Nanobody variants against the Mll2156 protein

The target was Mll2156, a protein from Alphaproteobacteria. Its binding site combined a largely hydrophobic helical surface, neighbouring strands and an acidic loop. All structures and binding outcomes described here were predicted by computer, and none was measured.

Target sequence: MGLAPVTGSPDSAPIVKTVAIDAAPAEVWHMLTMPAMIPQWMSDEGLTVSLEGHAGGAVVIRGLLHGMAFENRGIVRAFQPERVFSYSYWSTLSASRLADVPENHTRVSFALTAANGGTLLTLTLSDFAEPAIRPHANLYWGPTLQILKAVCERR

Starting nanobody sequence: EVQLVESGGGVVQPGGSLRLSCAASGFTFKDFGMSWVRQAPGKGPEWVSSINKFLGLTLYADSVKGRFTISRDNSKNTLYLQMNSLRPEDTALYYCAKQLSRFEYITYSSQGTLVTVSS

Modelled complex:
């Protein structure tokens, strides 16, 4: 018997974050899904992004961490324009501990709802491949969503 | 060696104010974004606020927006958090964190500074 994922427990429970963005869903969708736009909000250092915009498509994010190259490799899980963008990924930063296999992928899901003349964006993080990923993801995505909001609202 | 030393915590009544400080050394402070992170008893760490290296972008968690103000003084290598209108749910151990590159925050082994909001 292999290790079973622990779902619903506090240590493995999904993380849900919501941000109200004063921009139309189409504008938020553009910033979330266009490879040229993603580096503007996802990191304060340069990234290279490749994204095949359909379910089953590849997603690859490359960058530097303290001068060392890293790569997040993944699969688009949902691609419903202006409504849902979801992907799962594995990172070369985990390579010494975790093999790149589907059960070691972490899931990222964005849901967009038109609200109050703008967009309510809901991020769900789940399927954390190991316990240490969850608190890191929680700390990373807080400010990152606020940066995404700021770039979407830029005039 | 990077060192971050928090101070300014204490016990206050609801509605009160505190100002937290974070003295930084061991790196070129002005070249990095900085954040405040808190951990309430029995809970995981929670991001509170960030300020970028250019001083032009300040960010806040929704739970503290309008009540907390982050600032920095690059000449003193010091990060600040002004906390107003404090609530019991703000009770936590507060840490400052150096933002490295895009995907990491370092919370160092210092003790943080405890804020207790109770009547």
């Amino acid at each position: 018997m292999g290790l079973a994922p622990v779902t619903g427990s506090p240590d493995s429970a999904p993380i849900v974050k919501t941000v109200a963005i004063d921009a139309a869903p189409a504008e938020v969708w553009h910033m979330l899904t266009m490879p040229a736009m993603i580096p503007q909000w996802m990191s304060d250092e340069g990234l290279t992004v490749s994204l095949e915009g359909h379910a089953g498509g590849a997603v690859v994010i490359r960058g530097l961490l303290h001068g060392m190259a890293f790569e997040n490799r993944g699969i688009v899980r949902a691609f419903q324009p202006e409504r849902v963008f979801s992907y799962s990924y594995w990172s070369t930063l985990s390579a010494s501990r975790l093999a790149d296999v589907p059960e070691n992928h972490t899931r990222v899901s964005f849901a967009l709802t038109a609200a109050n003349g703008g967009t309510l964006l809901t991020l769900t993080l789940s399927d954390f491949a190991e316990p240490a990923i969850r608190p890191h993801a929680n700390l990373y995505w807080g400010p990152t969503l606020q940066i995404l909001k700021a770039v979407c609202e830029r005039r | 060696e990077v060192q971050l030393v928090e101070s300014g915590g204490g016990v206050v009544q609801p509605g009160g104010s505190l100002r937290l400080s974070c003295a930084a050394s061991g790196f070129t402070f002005k070249d990095f974004g900085m954040s405040w992170v808190r951990q309430a008893p029995g809970k995981g760490p929670e991001w509170v606020s960030s300020i970028n290296k250019f001083l032009g972008l300040t960010l806040y968690a929704d739970s503290v927006k309008g009540r907390f103000t982050i600032s920095r003084d690059n000449s003193k290598n010091t990060l600040y958090l002004q906390m107003n209108s404090l609530r019991p749910e703000d009770t936590a151990l507060y840490y400052c964190a150096k933002q490295l590159s895009r995907f990491e925050y370092i919370t160092y082994s210092s003790q943080g500074t405890l804020v207790t909001v109770s009547s």

In the starting model, the binder's Val37, Pro45, Trp47 and Leu59 lay along the target helix spanning Asn138 to Ile147, while its third hypervariable loop (CDR3) reached target Leu65, Phe70 and His136. Each round edited the best design so far, called the baseline, and was compared with it.

Round 1 changed Ser50 to Asp and Phe103 to Pro, and predicted binding was weaker. Binder Phe103 had rested on target Phe70 and made a backbone hydrogen bond to His136, while Ser50 only grazed target Pro143. The variant could not be placed reliably. Proline lacks both an aromatic ring and a backbone NH, which may have mattered, as may the new charge beside a nonpolar residue.

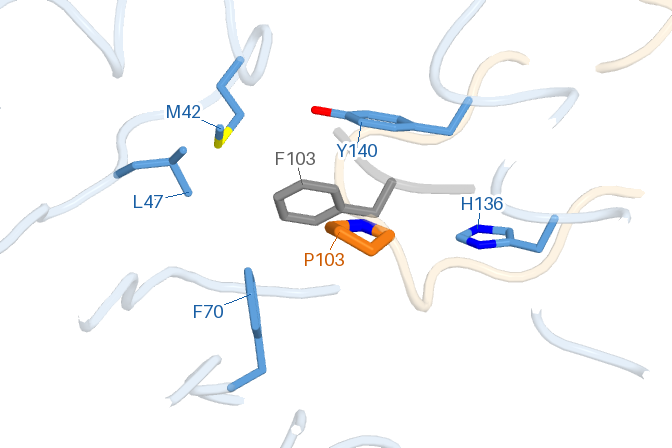
Phe103 to Pro, laid onto the earlier pose near target Phe70 and His136, with the old side chain gray, the new one orange and target residues blue. Only one of the repeated predictions is pictured each time, with dashes for its possible hydrogen bonds; the text follows the consensus of the predictions, so the two can differ.

Round 2 combined Ser50 to Asp, Ser101 to Thr, Arg102 to Lys and Glu104 to Met, giving weaker predicted binding. Of these binder positions, only Glu104 had made a firm contact, against target Leu65. No dependable pose emerged, so the cause stayed unclear.

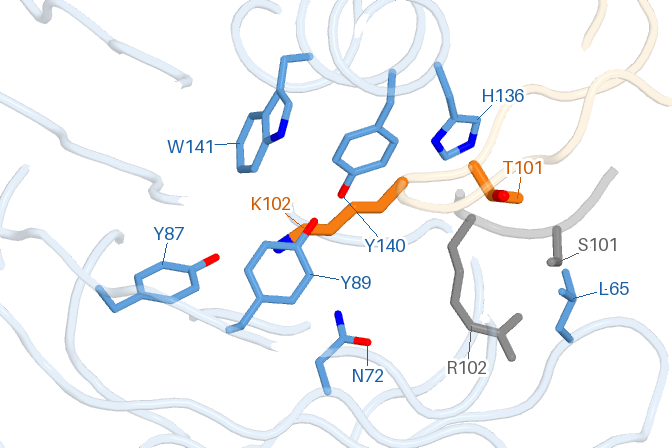
Arg102 to Lys and Ser101 to Thr, laid onto the earlier pose near target Leu65, Tyr89 and Tyr140.

In round 3, Leu59 to Arg, Leu100 to Val, Glu104 to Pro and Tyr105 to Arg weakened predicted binding. Binder Leu59 had lain against target Gln146 and Ile147, and Glu104 against target Leu65; the other two had no lasting contact. A charge beside the isoleucine or a stiffer CDR3 could have been responsible, but the variant's placement was too uncertain to tell.

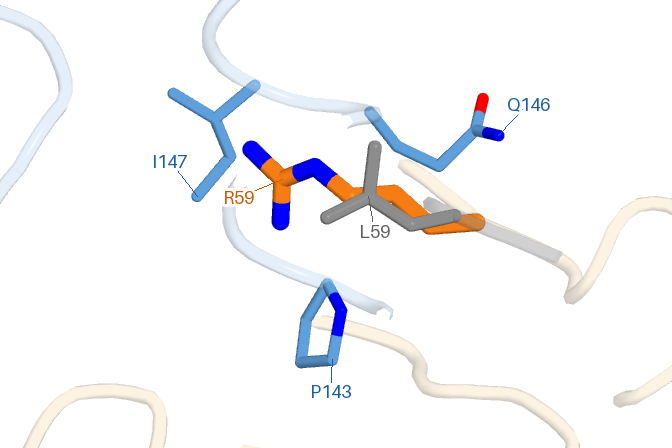
Leu59 to Arg beside target Pro143, Gln146 and Ile147.

Round 4 changed Ser101 to Arg and Phe103 to Trp. Predicted binding was far stronger, and this became the baseline. Binder Ser101 had only brushed target Leu65 and His66. In a shifted pose, the arginine formed a salt bridge with target Asp44, hydrogen bonded to Thr144 and the backbone of Trp41 and Met42, and lay against Ser43, Tyr140 and Ile147. Binder Trp103 only skimmed target Leu65 and His136, giving up the phenylalanine's firmer contacts. Elsewhere, binder Asp62 gained a hydrogen bond to target Gln146. A long cationic side chain suits an acidic loop with available carbonyls, so arginine seemed the likelier contributor, though the edits were not separated.

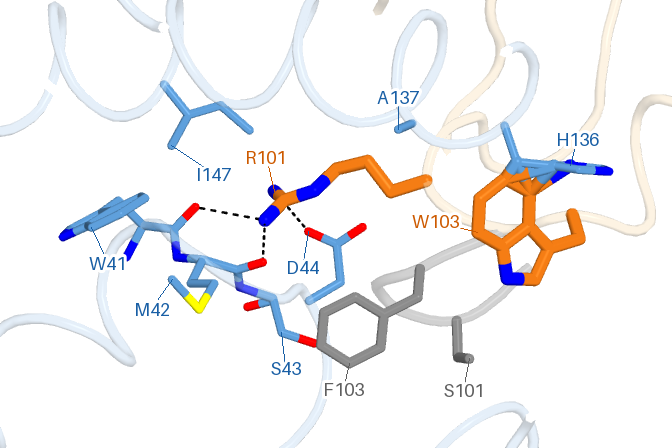
Ser101 to Arg and Phe103 to Trp near target Trp41, Met42, Asp44 and His136, with the old binder laid onto the new pose.

Round 5 tried Leu59 to Met, Leu100 to Pro, Trp103 to Tyr and Glu104 to Ser, and predicted binding was much weaker. Binder Glu104 had hydrogen bonded to target His66, which a short serine might not reach, and proline could have distorted the backbone next to binder Arg101. Without a trustworthy pose, both remained guesses.

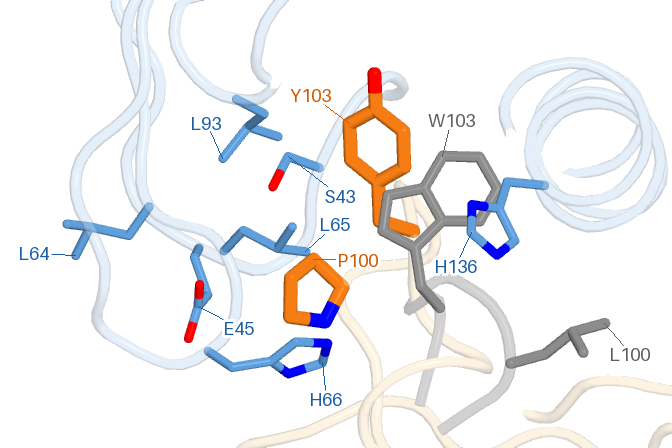
Trp103 to Tyr and Leu100 to Pro near target Leu65, His66 and His136.

Round 6 brought Leu100 to Val, Arg102 to Tyr, Trp103 to His and Ile106 to Val. The result was weaker predicted binding. The pose moved, and binder Tyr102 and His103 both met target Phe70 and hydrogen bonded to Asn72. However, the salt bridges from binder Arg102 to target Glu45 and from binder Arg101 to target Asp44 were gone. The new aromatic contacts apparently did not repay the looser hold on the acidic loop.

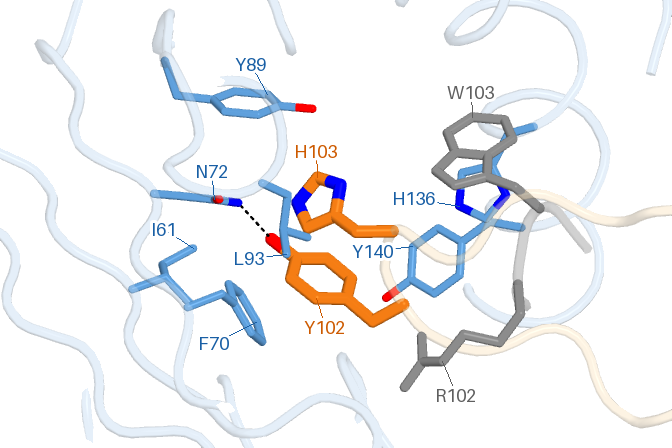
Arg102 to Tyr and Trp103 to His near target Phe70, Asn72 and Tyr89, with the old binder laid onto the new pose.

With Phe32 to His, Arg101 to Ser, Arg102 to Ile and Ile106 to Val, round 7 gave weaker predicted binding. Removing both binder arginines removed their salt bridges to target Asp44 and Glu45. In the altered pose, Ile102 leaned on target Tyr140 and Ser101 scarcely reached it, while Val106 lost the isoleucine's contacts with target His136 and Leu139. Little seemed to replace what was lost.

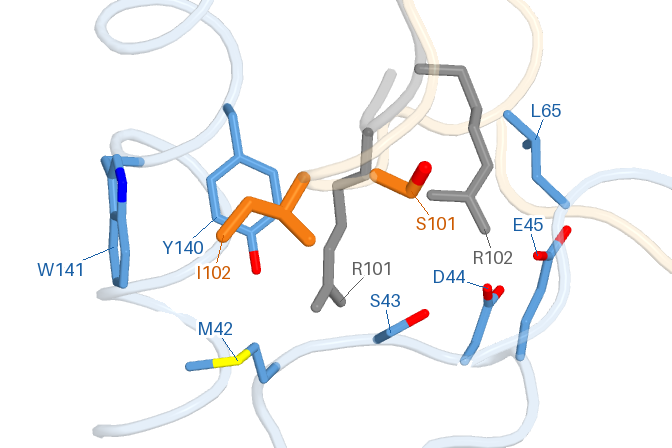
Arg101 to Ser and Arg102 to Ile near target Asp44, Glu45 and Tyr140.

Round 8 changed Ser50 to Pro, Trp103 to Tyr, Glu104 to Arg and Ile106 to Tyr. Predicted binding was far weaker, with no reliable pose. Binder Glu104 had held target His66, and Ile106 had sat on target His136 and Leu139. Charge reversal and extra bulk might have disturbed these contacts, and proline might have strained the binder strand carrying position 50.

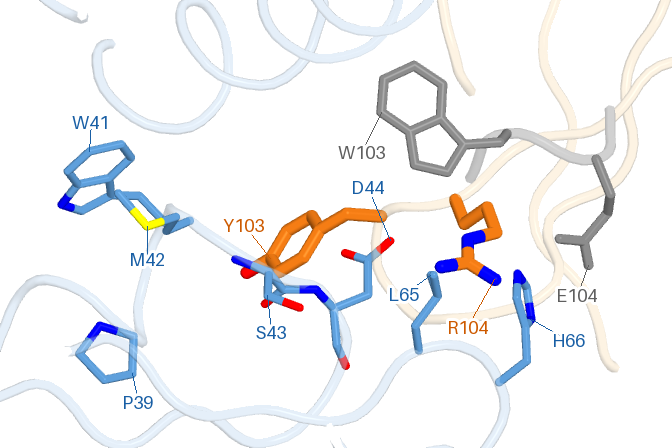
Trp103 to Tyr and Glu104 to Arg, laid onto the earlier pose near target Asp44, Leu65 and His66.

In round 9, Leu59 to Val and Trp103 to Ile left predicted binding about the same, and the baseline was kept. Binder Val59 still touched target Gln146 and Ile147, suggesting that a smaller aliphatic group could serve, and Ile103 settled on target Leu139. As the pose shifted, hydrogen bonds to target Asp44 and Glu45 appeared and others to Asn138 and Gln146 disappeared, perhaps an even trade.

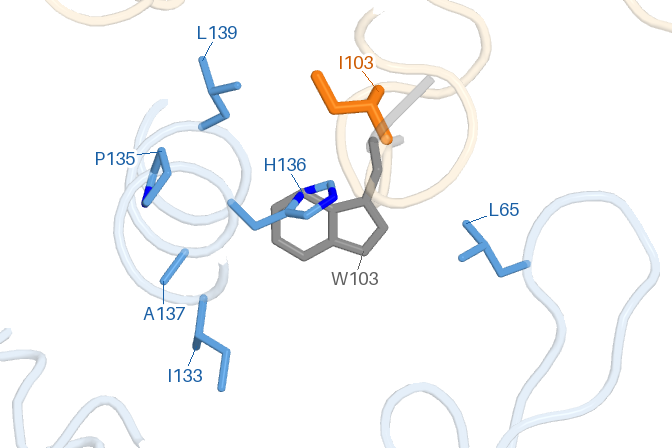
Trp103 to Ile near target Leu65, His136 and Leu139.

Round 10 paired Ser50 to Asn with Arg101 to Lys, making predicted binding much weaker. The model found no convincing placement. Lysine keeps the charge but cannot reproduce arginine's spread of hydrogen bonds, which had reached target Trp41, Met42 and Thr144. The larger asparagine near target Pro143 could equally have been the problem.

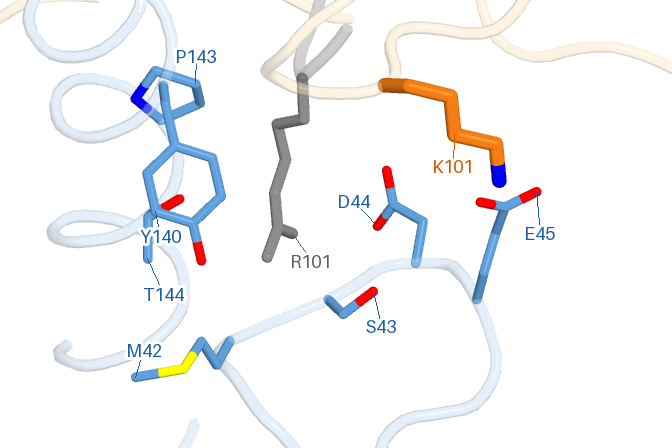
Arg101 to Lys near target Met42, Asp44 and Thr144.

Round 11 changed Arg101 to Ser and Tyr108 to Phe, and predicted binding came out far weaker. Binder Ser101 only grazed target Tyr140, Pro143 and Thr144, without the arginine's salt bridge or hydrogen bonds. Binder Phe108 picked up target Leu3, where tyrosine had made no stable contact. This baseline therefore appeared to depend heavily on Arg101.

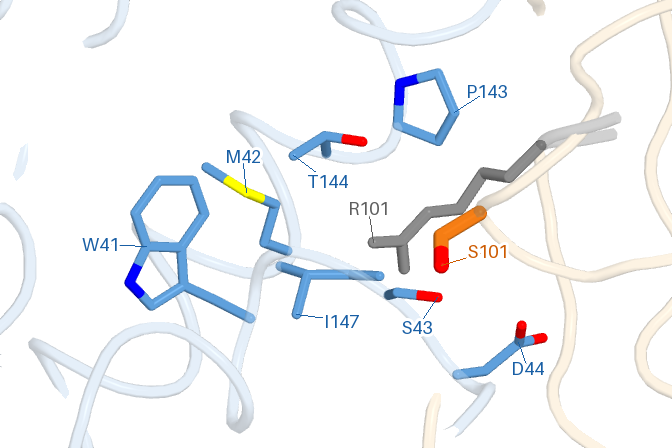
Arg101 to Ser near target Asp44, Pro143 and Thr144.

In round 12, Phe54 to Lys and Arg102 to Glu made predicted binding stronger, and both were carried forward. Binder Phe54 had no consistent partner, whereas lysine hydrogen bonded to the backbone of target Pro39 and Ser43 and lay against Asp44. Binder Asn52 also gained a hydrogen bond to that aspartate. Position 102 gave up its salt bridge to target Glu45, and the glutamate instead hydrogen bonded to target Tyr89 and rested on Tyr140. An amine suits backbone carbonyls and a carboxylate suits a tyrosine hydroxyl, so either edit may have helped.

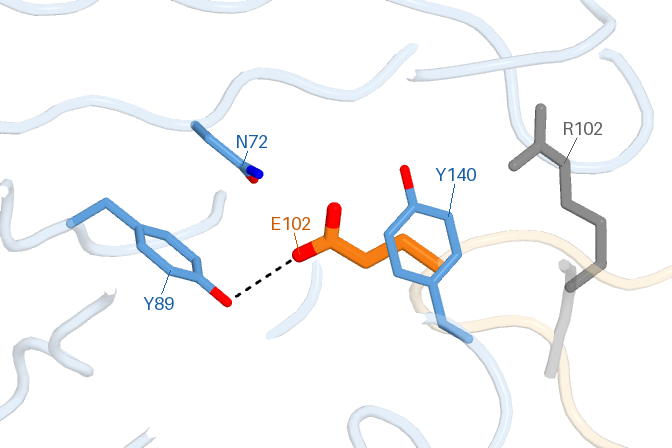
Arg102 to Glu near target Asn72, Tyr89 and Tyr140, with the old binder laid onto the new pose.

Round 13 combined Asn52 to Ile, Leu59 to Gly, Arg101 to Ala and Tyr105 to Leu, for much weaker predicted binding. Binder Arg101 had by now bridged to both target Asp44 and Glu45, and alanine kept neither link. Ile52 exchanged the hydrogen bond to target Asp44 for contact with Ile147, Gly59 lost its hold on the target helix, and position 105 stayed marginal. The polar and nonpolar losses probably added up.

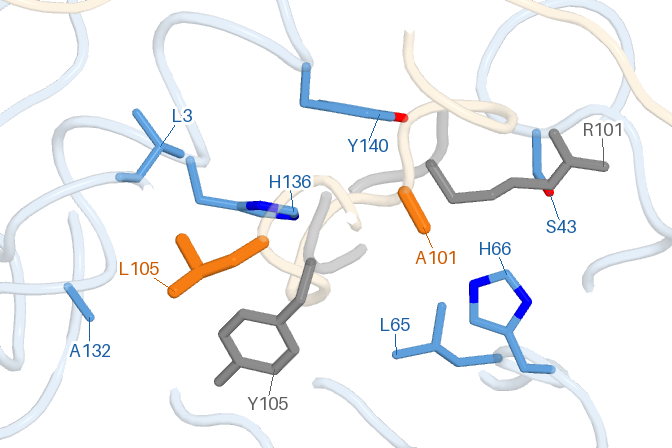
Arg101 to Ala and Tyr105 to Leu near target Leu65, Ala132, His136 and Tyr140.

Round 14 tried Arg101 to Trp and Glu102 to Ile. Predicted binding was essentially unchanged, so the baseline stood. The salt bridges and the hydrogen bond to target Tyr89 gave way to hydrophobic contacts, with Trp101 on target Leu65 and Tyr140 and Ile102 on target Leu65 and Phe70. Binder Lys53 and Lys54 gained backbone hydrogen bonds to target Asp44. With this second hypervariable loop (CDR2) holding the acidic loop, the arginine seemed to have become replaceable.

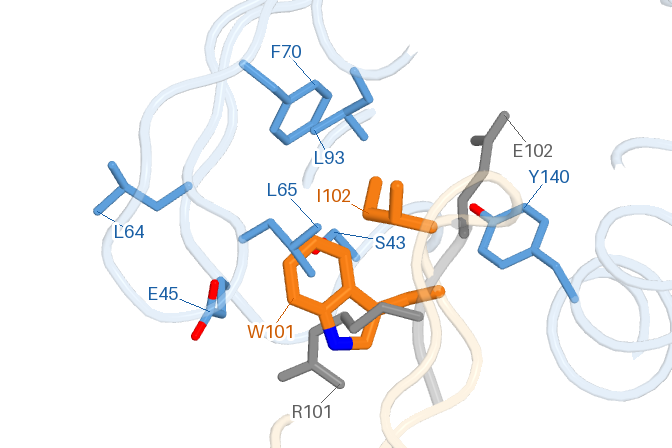
Arg101 to Trp and Glu102 to Ile near target Leu65, Phe70 and Tyr140.

Round 15 changed Ser50 to Asp and Trp103 to Tyr, and predicted binding was far weaker. Binder Tyr103 kept the tryptophan's contact with target Leu93 and added hydrogen bonds to Asn72, Tyr89 and His136, which did not explain a loss. Binder Asp50, however, pressed on target Pro143, and Arg101 no longer lay against target Asp44. Partly burying a carboxylate against a nonpolar ring was a plausible cost.

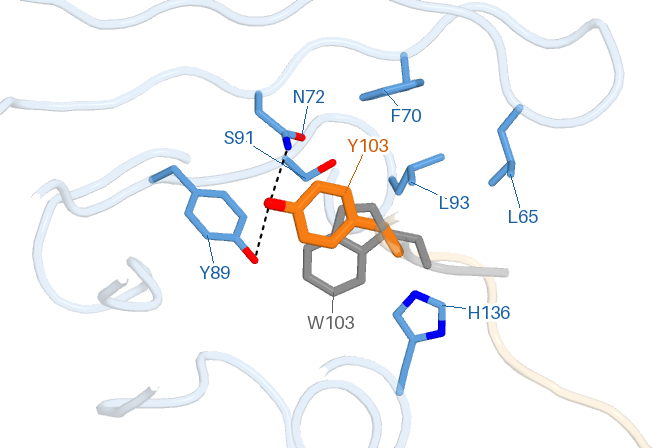
Trp103 to Tyr near target Asn72, Tyr89, Leu93 and His136.

Round 16 made the edits Phe32 to His, Leu55 to Tyr, Arg101 to Ser and Trp103 to Tyr. Stronger predicted binding made this the new baseline. Binder Leu55 had contacted only target Ile147; tyrosine added Gln40 and Val151, with a hydrogen bond to the Gln40 backbone. In a shifted pose, binder Tyr103 nestled among target Tyr89, Ser91, Leu93 and Ile133, Ser101 met target Leu65, and His32 stayed out of steady contact. Binder Lys53 and Lys54 made backbone hydrogen bonds to target Asp44, perhaps covering for the arginine. Tyr103 was thus acceptable in this setting, casting more suspicion on Asp50 in round 15.

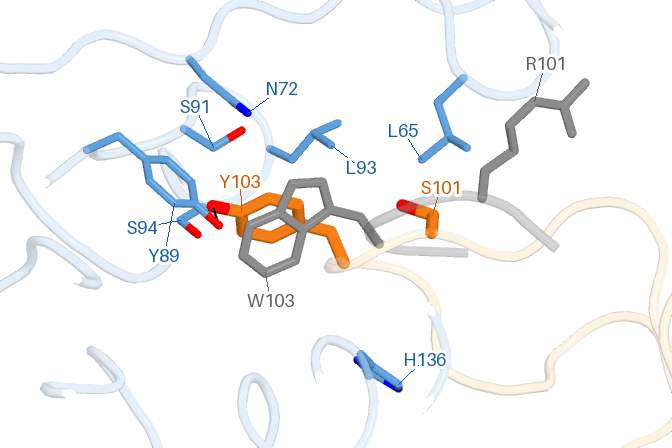
Trp103 to Tyr and Arg101 to Ser near target Leu65, Tyr89, Ser91 and Leu93.

In round 17, Leu57 to Glu and Tyr103 to Ile greatly weakened predicted binding. Binder position 57 went from brushing target Ala150 to a salt bridge with Arg154, but Ile103 retained only target Leu93 and Ile133. Binder Asn52 also lost target Asp44 and Ile147, and Tyr55 no longer rested on target Gln40. A salt bridge at the rim apparently could not offset these losses.

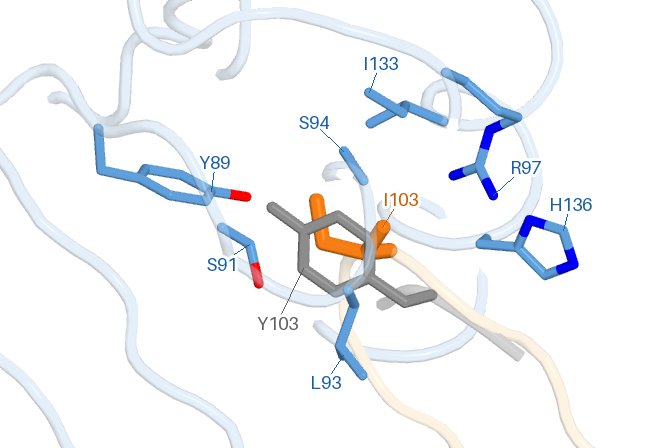
Tyr103 to Ile near target Tyr89, Ser91, Leu93 and Ile133.

Round 18 changed Tyr55 to Asn and Ile106 to Thr, and predicted binding was weaker. Binder Asn55 hardly reached target Gln40 and Ile147, losing the tyrosine's hydrogen bond and its contact with Val151. Position 106 touched only lightly before and after, but binder Tyr105 moved from target His136 to Leu65. Loss of the ring at 55 was the most direct explanation, though a CDR3 rearrangement may have contributed.

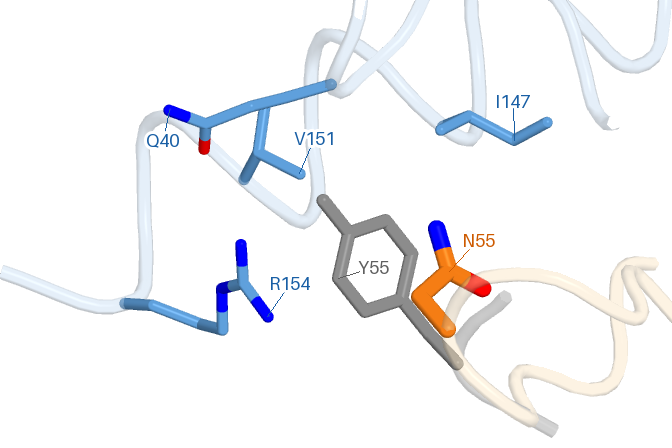
Tyr55 to Asn near target Gln40, Ile147 and Val151.

The best design overall came from round 16, with a confidently modelled interface and far stronger predicted binding than the start. It carried Phe32 to His, Phe54 to Lys, Leu55 to Tyr, Arg102 to Glu and Phe103 to Tyr, with position 101 back at serine.

Final nanobody sequence: EVQLVESGGGVVQPGGSLRLSCAASGFTFKDHGMSWVRQAPGKGPEWVSSINKKYGLTLYADSVKGRFTISRDNSKNTLYLQMNSLRPEDTALYYCAKQLSEYEYITYSSQGTLVTVSS

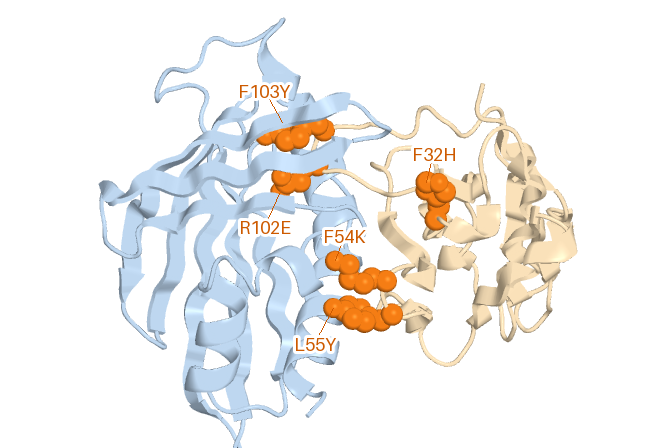
The whole final complex, with the target pale blue, the binder pale orange and side chains that differ from the start as orange spheres.

The predictions favored a binder that covered the target helix from Leu139 to Ile147 with hydrophobic side chains, here Val37, Pro45, Trp47, Leu59 and Leu100, extended by Tyr55 toward target Gln40 and Val151. They also favored hydrogen bond donors and positive charge around target Asp44, supplied first by binder Arg101 and finally by Asn52, Lys53 and Lys54. Near target Tyr89, the best arrangement had an acceptor at binder position 102 and tyrosine at 103, while binder Glu104 and Tyr105 hydrogen bonded to target His66 and His136, respectively.

The predictions disfavored removing Arg101 without another hold on the acidic loop, shrinking Tyr55 or Tyr103, stripping the side chain from position 59, putting proline in CDR3, and replacing Ser50 with Asp, Asn or Pro. Every round combined edits, so each of these preferences remained an inference.